# Shaping a nanobody against a methyltransferase corrinoid protein

How can one binder satisfy a surface where charged side chains and exposed backbone lie next to greasy, water-shy groups? Covering the greasy parts is generally favorable, but polar groups that lose their water need new partners. This site on the dimethylamine methyltransferase corrinoid protein of an unclassified Methanosarcina poses that problem to a nanobody (VHH).

Target sequence, possibly one domain of the protein: MKKGPNKMADIEGLLHEIADAVISCKQEKVLEEVEKAKAELPPEEIIEKGLSAGMNQVGILFERGKLFLPHVMMAADAMTAGVKLLEESMPTGTREKKPGVIVNGTVEGDVHEIGKSIVSTMAAICWF

Starting nanobody: EVQLVESGGGLVQAGGSLRLSCVASGIDISDDMMAWYRQPPGNERDWVATIVEDRTLYADSVKGRFTVSRDNAKNTLYLQMNSLEPEDTATYYCWDLEHDIWGQGTLVTVSS

Co-folded model of the target and the binder:
């Protein structure tokens, strides 16, 4: 029965687990949690509030000196794997700009503060 | 009561080997992102190696010589250090990213 009394908390828990898995570079865990979440949430929400939120936190930790460049690259790989899993499940018409696309692309200026942080993290990788 | 305790450090001749252990209590580290860092005397702390899931990463300076691993049954992280060089002299720390916990460190001294 899917009408539990804490459905909102369950959904927030799914997104939190995805973000945590990205932060911890756990690619297999990201895929597992994204698979669960796509039954409950639209792909755009999973990307923005789960995957990209986690990658943004990775950027913050990197700026604070808690993570090194190899960790950032592993987290980005884990996020990208999650985005790829979602894209395989989506109709081909879903080509709106997403935070994941920003990480892989050069869409400057179009993005909110979260996208700006992700672009800054990827730019740091490209410089070195 | 949550803690990480490193051991296995000591004095070793260049070219020698040591295995460091990091025993966790109060938490289960089986699936955590775990890392080894080291702080050479008078210098900043440097990243050494990371393990997460079945994947490992190494700093260029230790690649091919050091191996990070863990034993889930013993809740213990290891760092096998081979072909040690004087530049490897440092206090070695383990770190659990998920709980943001550091051990107290174990000193490794490599003599010429």
């Amino acid at each position: 029965m899917k009408k539990g009394p804490n459905k909102m908390a369950d959904i927030e828990g799914l997104l939190h687990e995805i973000a945590d898995a990205v932060i911890s570079c756990k690619q297999e865990k990201v895929l597992e949690e994204v698979e669960k979440a796509k039954a409950e949430l639209p792909p755009e929400e999973i990307i923005e509030k789960g995957l990209s939120a986690g990658m943004n936190q990775v950027g913050i930790l990197f700026e604070r000196g808690k993570l090194f460049l190899p960790h950032v690259m592993m987290a980005a790989d884990a996020m990208t794997a999650g985005v790829k899993l979602l894209e395989e499940s989506m109709p081909t018409g879903t080509r709106e700009k997403k935070p994941g696309v920003i990480v892989n692309g050069t869409v400057e200026g179009d993005v909110h503060e979260i996208g700006k942080s992700i672009v800054s993290t990827m730019a740091a990788i490209c410089w070195f | 009561e949550v803690q990480l305790v490193e051991s296995g450090g000591g004095l070793v001749q260049a070219g020698g080997s040591l295995r460091l252990s990091c025993v966790a209590s109060g938490i289960d580290i089986s699936d955590d992102m775990m890392a080894w860092y080291r702080q050479p005397p008078g210098n900043e702390r440097d990243w050494v190696a990371t393990i997460v899931e079945d994947r490992t990463l190494y700093a260029d300076s230790v690649k091919g010589r050091f191996t990070v691993s863990r034993d889930n049954a013993k809740n213990t992280l290891y760092l096998q250090m081979n072909s040690l060089e004087p530049e490897d002299t440092a206090t070695y720390y383990c770190w659990d990213l998920e709980h943001d916990i550091w051990g107290q460190g174990t000193l490794v001294t490599v003599s010429s």

All structures and binding outcomes here come from computation, not measurement. Residues are numbered sequentially along each chain, not by an antibody scheme. Each mutant is compared with its parent, the best design so far, and every change is in the binder.

## 1. T56Y

What does a large aromatic ring do at position 56 of CDR2?

Prediction: T56Y leaves predicted affinity about the same and is not kept. Neither threonine nor tyrosine touches the target steadily. Binder M33 loses contact with target C25, at no evident cost.

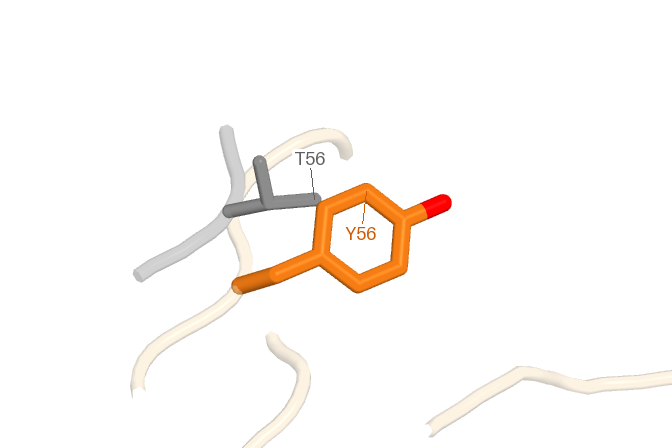
T56Y, with the old side chain gray and the new one orange; target residues, blue in close-ups, are too distant to appear here. Dashes in these pictures mark polar contacts in a single prediction; some don't hold up in repeat predictions, and the text doesn't count them.

## 2. V52I

What happens when V52 in CDR2 gains a carbon?

Prediction: V52I is expected to hurt. Valine rests against target C25 and K26, whereas the mutant cannot be placed reliably. The space may be too tight for isoleucine.

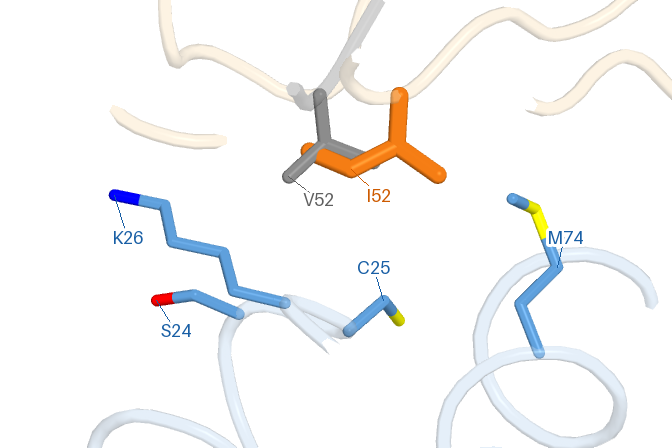
V52I beside target S24, C25, K26 and M74.

## 3. E98L

How does leucine compare with glutamate at position 98 of CDR3?

Prediction: With E98L, the modelled interaction gets weaker. Glutamate hydrogen-bonds to target S24 and forms a salt bridge with target K26. Leucine can do neither, which may be why no dependable binding mode emerges.

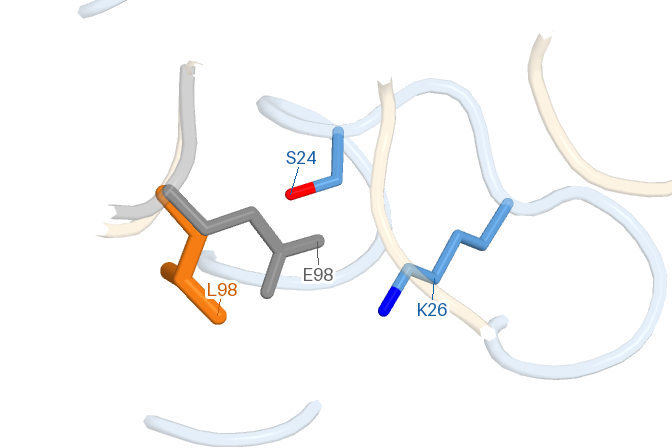
E98L with target S24 and K26.

## 4. R55W

What follows from trading the CDR2 arginine for tryptophan?

Prediction: R55W comes out behind in the prediction. Arginine donates a hydrogen bond to the backbone of target C25 and lies against target M74. The mutant's placement is uncertain, and a rigid ring probably cannot copy that flexible reach.

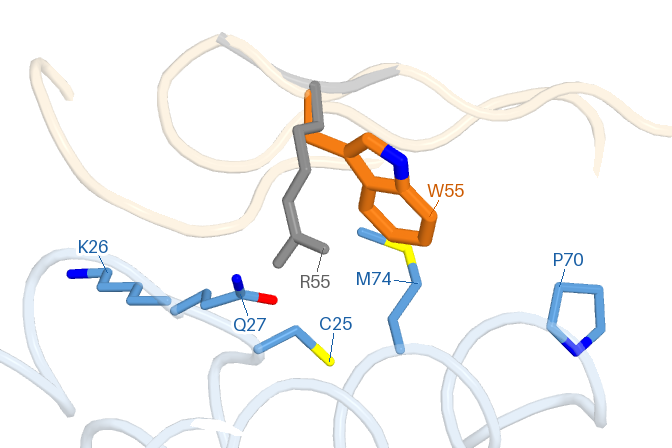
R55W laid onto the parent's pose, with target C25, K26, Q27, P70 and M74.

## 5. R55H

How does a smaller, more polar ring fare there?

Prediction: R55H is predicted to impair binding too, and gives no convincing complex. Histidine can donate hydrogen bonds, but it is shorter than arginine and mostly neutral, so it may miss the backbone of target C25.

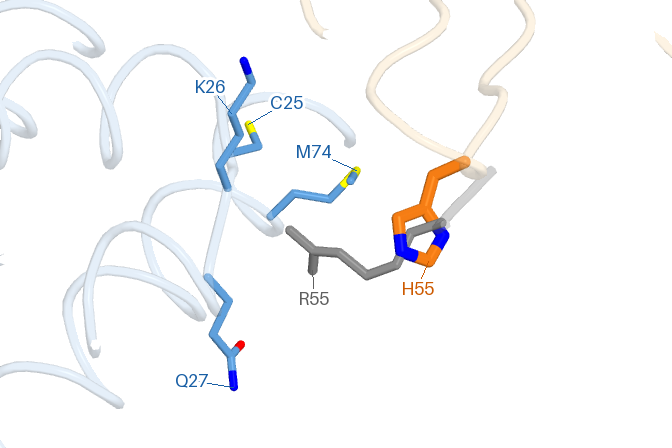
R55H near target C25, K26, Q27 and M74.

## 6. T50V

What if a methyl replaces the hydroxyl of T50 in CDR2?

Prediction: T50V comes out far ahead in the prediction and becomes the parent. Threonine touches and hydrogen-bonds to target H71. With valine the binder shifts, and position 50 meets target F68 and M74 instead.

Binder M33 gains target F68, binder V52 gains target M74, and binder E53 now packs against target Q27. Binder M33 and W47 let go of target S24 and H71, respectively. Valine has nearly the shape of threonine, so the gain plausibly comes from a nonpolar surface seating better on this hydrophobic patch.

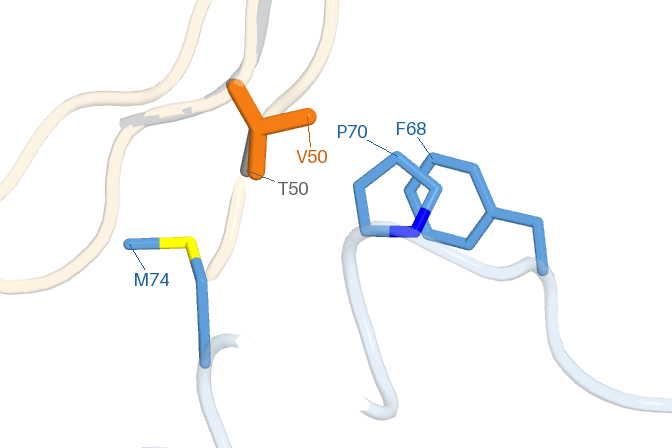
T50V, with the old binder laid onto the new pose, beside target F68, P70 and M74.

## 7. E53Y/T56L

What do two more hydrophobic side chains do in CDR2?

Prediction: Predicted affinity is far lower for E53Y/T56L, which has no reliable placement. In the parent, binder E53 lies along target K26, Q27 and E28 and hydrogen-bonds to the backbone of target Q27, E28 and K29, while binder T56 only grazes target M74. A carboxylate suits a cluster of backbone NH groups, so its loss is a plausible cause, though the two changes are not separated.

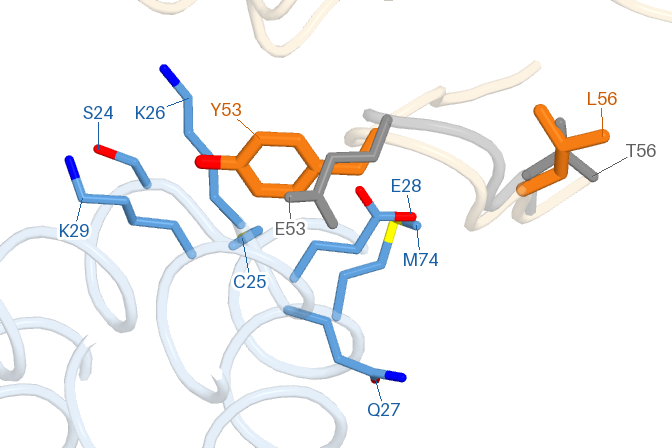
E53Y/T56L laid onto the parent's pose, with target S24 through K29 and M74.

## 8. D54G/R55Q

What comes of removing two neighboring charges from CDR2?

Prediction: D54G/R55Q makes the modelled interaction much weaker. Glycine removes a possible repulsion between binder D54 and target E28. Glutamine still touches target Q27, but lacks arginine's hydrogen bonds to the backbone of target C25 and M74, its packing against M74 and its salt bridge with target D77. Binder E53 also loses part of its hold. These losses may outweigh any relief, and glycine could itself loosen the loop.

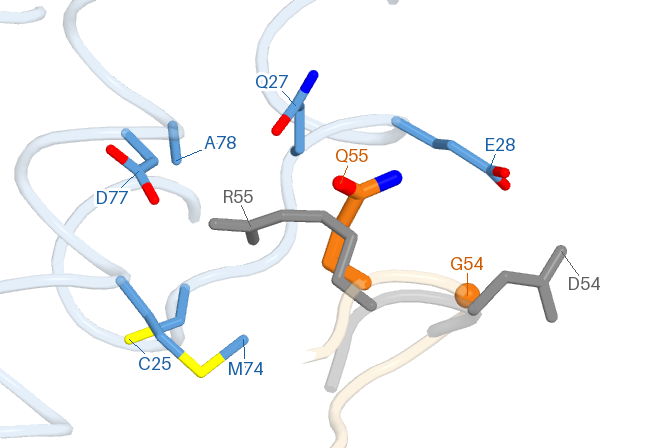
D54G/R55Q with target C25, Q27, E28, M74 and D77.

## 9. S30E/E98D

What is the effect of adding an acid to CDR1 and shortening one in CDR3?

Prediction: S30E/E98D is predicted to improve binding, and both changes are carried forward. Position 30 has no lasting target contact before or after. Aspartate keeps the salt bridge with target K26, and binder V50 gains contact with target P70. A shorter acid may give up less freedom in forming the bridge, but neither change can be credited alone.

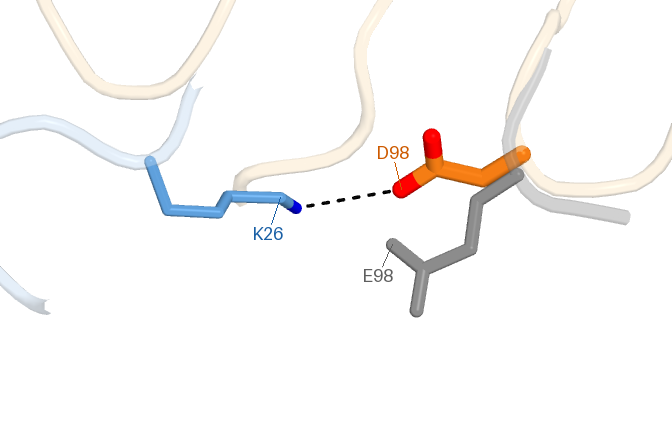
E98D beside target K26.

## 10. D98G

What happens with no side chain at position 98?

Prediction: D98G lowers predicted affinity. The salt bridge with target K26 disappears and glycine offers no replacement. Together with E98L, this suggests that the negative charge is what counts.

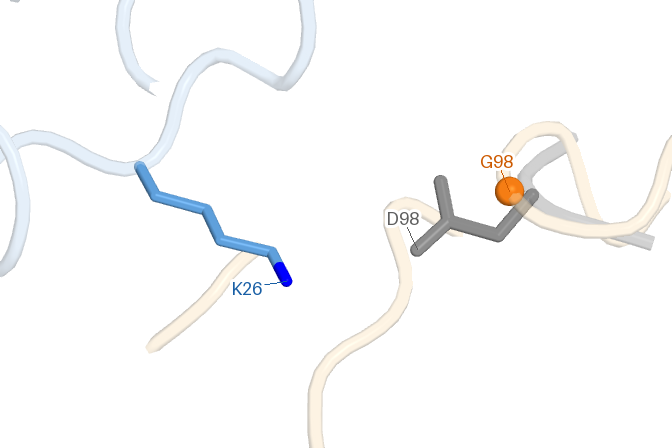
D98G beside target K26.

## 11. V50I

How does a slightly longer hydrophobic side chain fare at position 50?

Prediction: V50I falls behind the parent in the prediction. Valine touches target F68, P70 and M74, but isoleucine keeps only P70, and binder L97 loses target F68. Its branched shape may fit the patch less well.

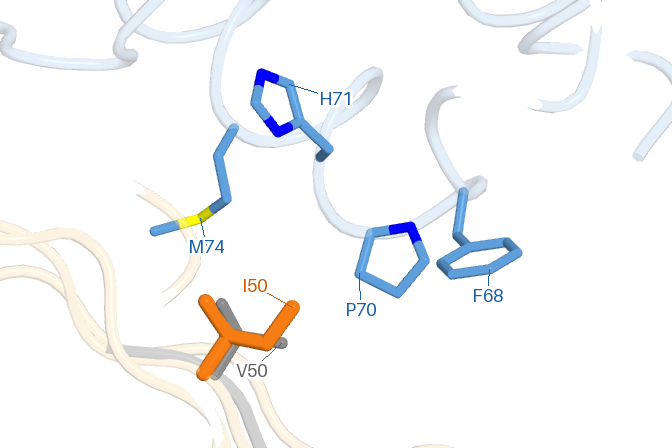
V50I with target F68, P70, H71 and M74.

## 12. R55W

What does tryptophan at position 55 do in the current parent?

Prediction: Here R55W is expected to hurt badly, and the complex is poorly defined. In this parent arginine hydrogen-bonds to target Q27 and to the backbone of target C25 and M74. Tryptophan's single ring NH is unlikely to replace that network.

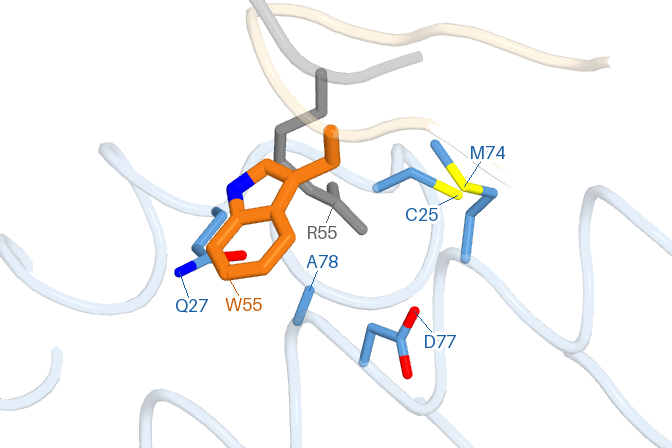
R55W with target C25, Q27, M74, D77 and A78.

## 13. M33A/L57Q

What if M33 in CDR1 shrinks while L57 in CDR2 turns polar?

Prediction: M33A/L57Q comes out far behind in the prediction, without a trustworthy pose. In the parent, methionine covers target C25, F68 and H71, and leucine covers target P70, M73 and M74. Both changes probably erode hydrophobic packing, in unknown shares.

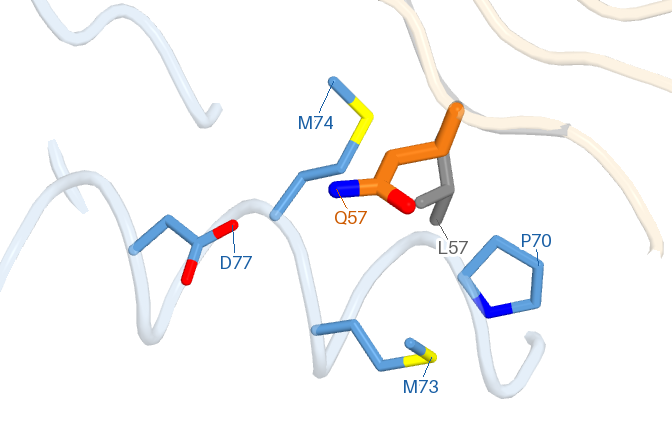
L57Q laid onto the parent's pose, with target P70, M73, M74 and D77.

## 14. A35S

What does an added hydroxyl do at position 35 of CDR1?

Prediction: A35S is predicted to impair binding severely. Neither residue contacts the target steadily, yet binder V50 and L97 both lose target F68. The hydroxyl may disturb the binder's own packing, but the contacts do not fully explain so large an effect.

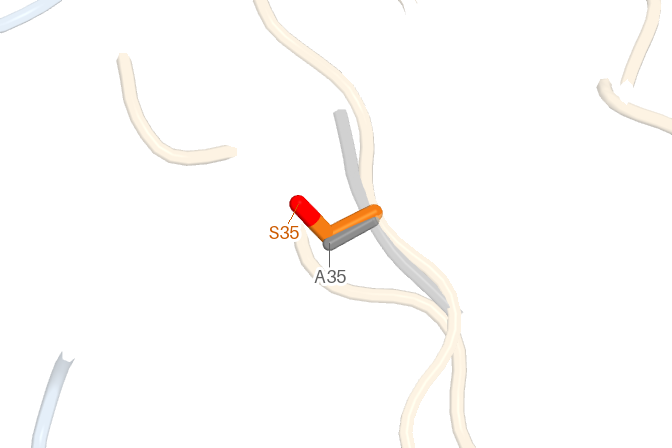
A35S, with the old binder laid onto the new pose and no target residue near enough to draw.

## 15. V52I

How does isoleucine at position 52 fare in the current parent?

Prediction: With V52I, the modelled interaction gets much weaker. Isoleucine keeps valine's contacts with target C25 and K26 but loses target M74, which binder M33 picks up. The salt bridge from binder D98 to target K26 also breaks, suggesting that the extra bulk disturbs neighboring interactions.

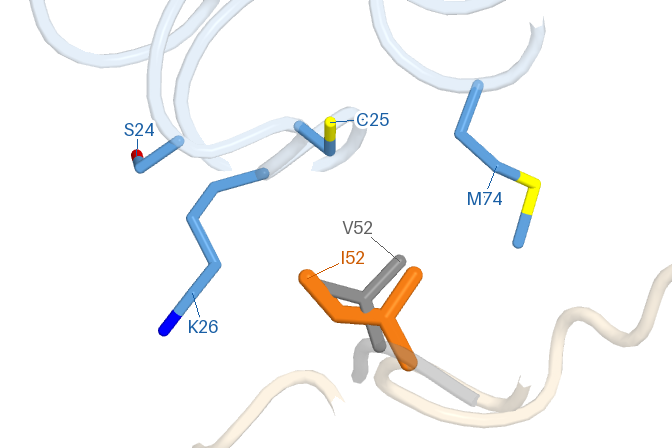
V52I with target S24, C25, K26 and M74.

## 16. V50Y

What happens with an aromatic ring at position 50?

Prediction: V50Y is expected to help, and this mutant becomes the parent. Of valine's partners, target F68, P70 and M74, tyrosine retains only P70. Binder M33 gains target M74, while binder Y37, W47 and L97 all lose target F68. Aromatic rings often stack well on proline, which might contribute. The contacts alone do not explain the gain, since isoleucine also touches only P70.

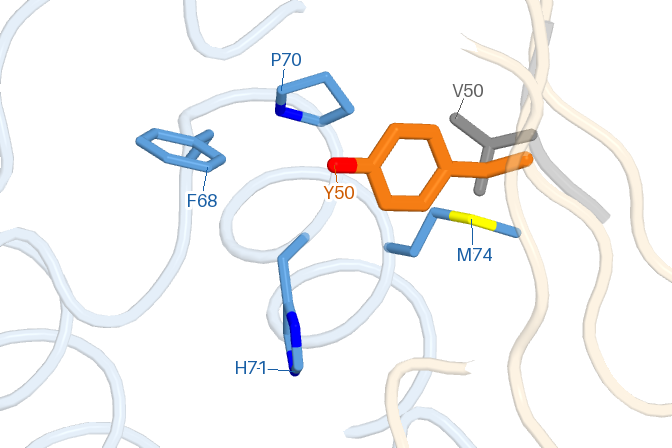
V50Y with target F68, P70, H71 and M74.

## 17. R55T

How does a short polar side chain compare with arginine at position 55?

Prediction: Predicted affinity is far lower with R55T, and the binder's position is unclear. Threonine is probably too short to span target C25, Q27 and M74 as arginine does, and it has no charge to pair with target D77.

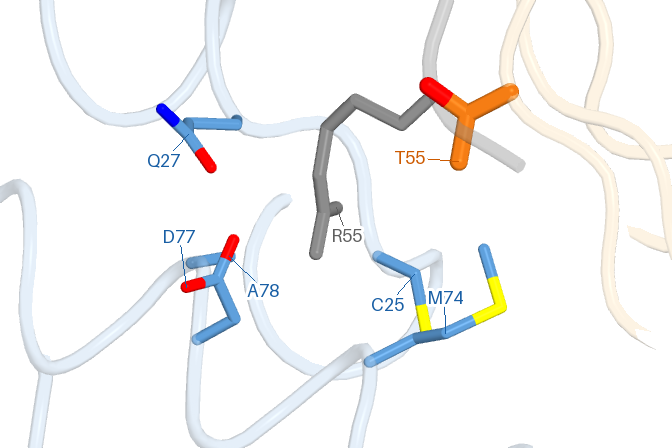
R55T with target C25, Q27, M74, D77 and A78.

## 18. L57D/L97I

What follows from an acid at position 57 and a leucine isomer in CDR3?

Prediction: L57D/L97I is expected to hurt greatly and yields no reliable complex. In the parent, binder L57 lies on target P70, M73 and M74, whereas binder L97 merely brushes target H71. Burying a charge on that nonpolar patch is likely costly, although L97I may also contribute.

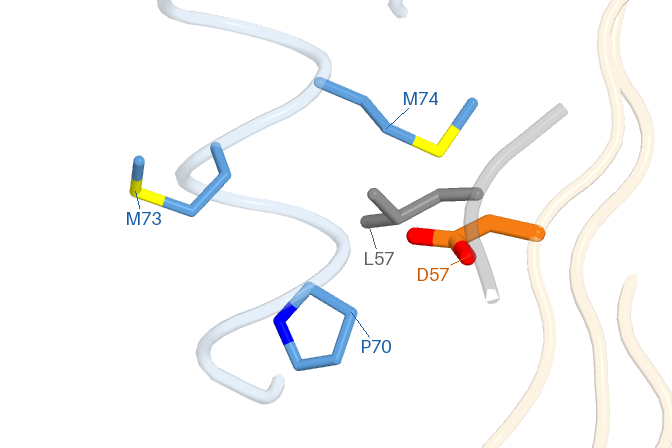
L57D near target P70, M73 and M74.

## 19. D31G

What if D31 in CDR1 loses its side chain?

Prediction: D31G comes out about level in the prediction, so the parent stays. The backbone hydrogen bond to target K26 fades to a glancing contact, and binder E53 loses its bond to the backbone of target K29. Neither bond appears decisive here.

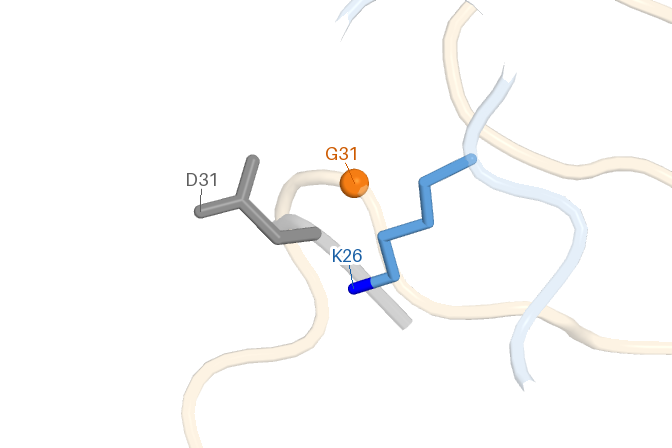
D31G beside target K26.

## What this target wants from a binder

The best design overall is mutant 16. It differs from the start by S30E/T50Y/E98D, has far higher predicted affinity, and its interface is modelled with confidence.

Final nanobody: EVQLVESGGGLVQAGGSLRLSCVASGIDIEDDMMAWYRQPPGNERDWVAYIVEDRTLYADSVKGRFTVSRDNAKNTLYLQMNSLEPEDTATYYCWDLDHDIWGQGTLVTVSS

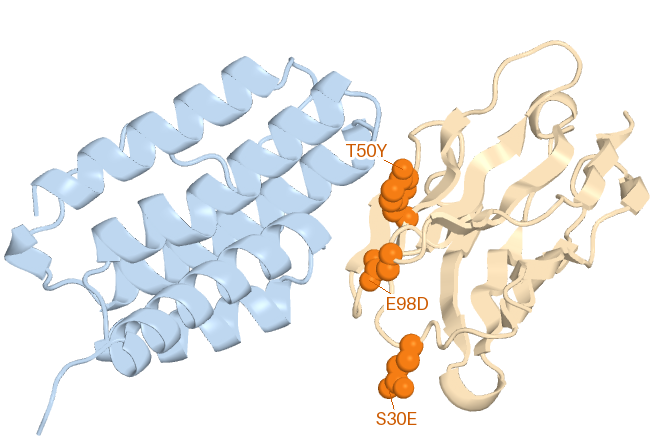
The final complex, with the target pale blue, the binder pale orange and the side chains that differ from the start as orange spheres.

On the polar side of the site, the predictions favor arginine at binder position 55, where it reaches target Q27, D77 and the backbone of C25 and M74. They also favor an acid at binder position 98, facing target K26. Binder E53 appears worth keeping for its bonds to the target backbone from Q27 to K29, although it is changed only as part of a pair.

On the nonpolar side, they favor tyrosine at binder position 50, against target P70. Valine comes next, ahead of both isoleucine and threonine, so size alone is a poor guide. Binder position 52 does better with a compact valine against target C25 and M74. Paired changes suggest keeping binder M33 and L57 to cover the patch around target P70, H71, M73 and M74.

The predictions argue against replacing binder R55, removing the charge at 98, enlarging V52 to isoleucine and, less certainly, making 57 polar. Binder positions 31 and 56 tolerate the single changes tried, but lack of contact is no guarantee of freedom: position 35 has no steady hold on the target, yet the predictions strongly favor alanine there over serine.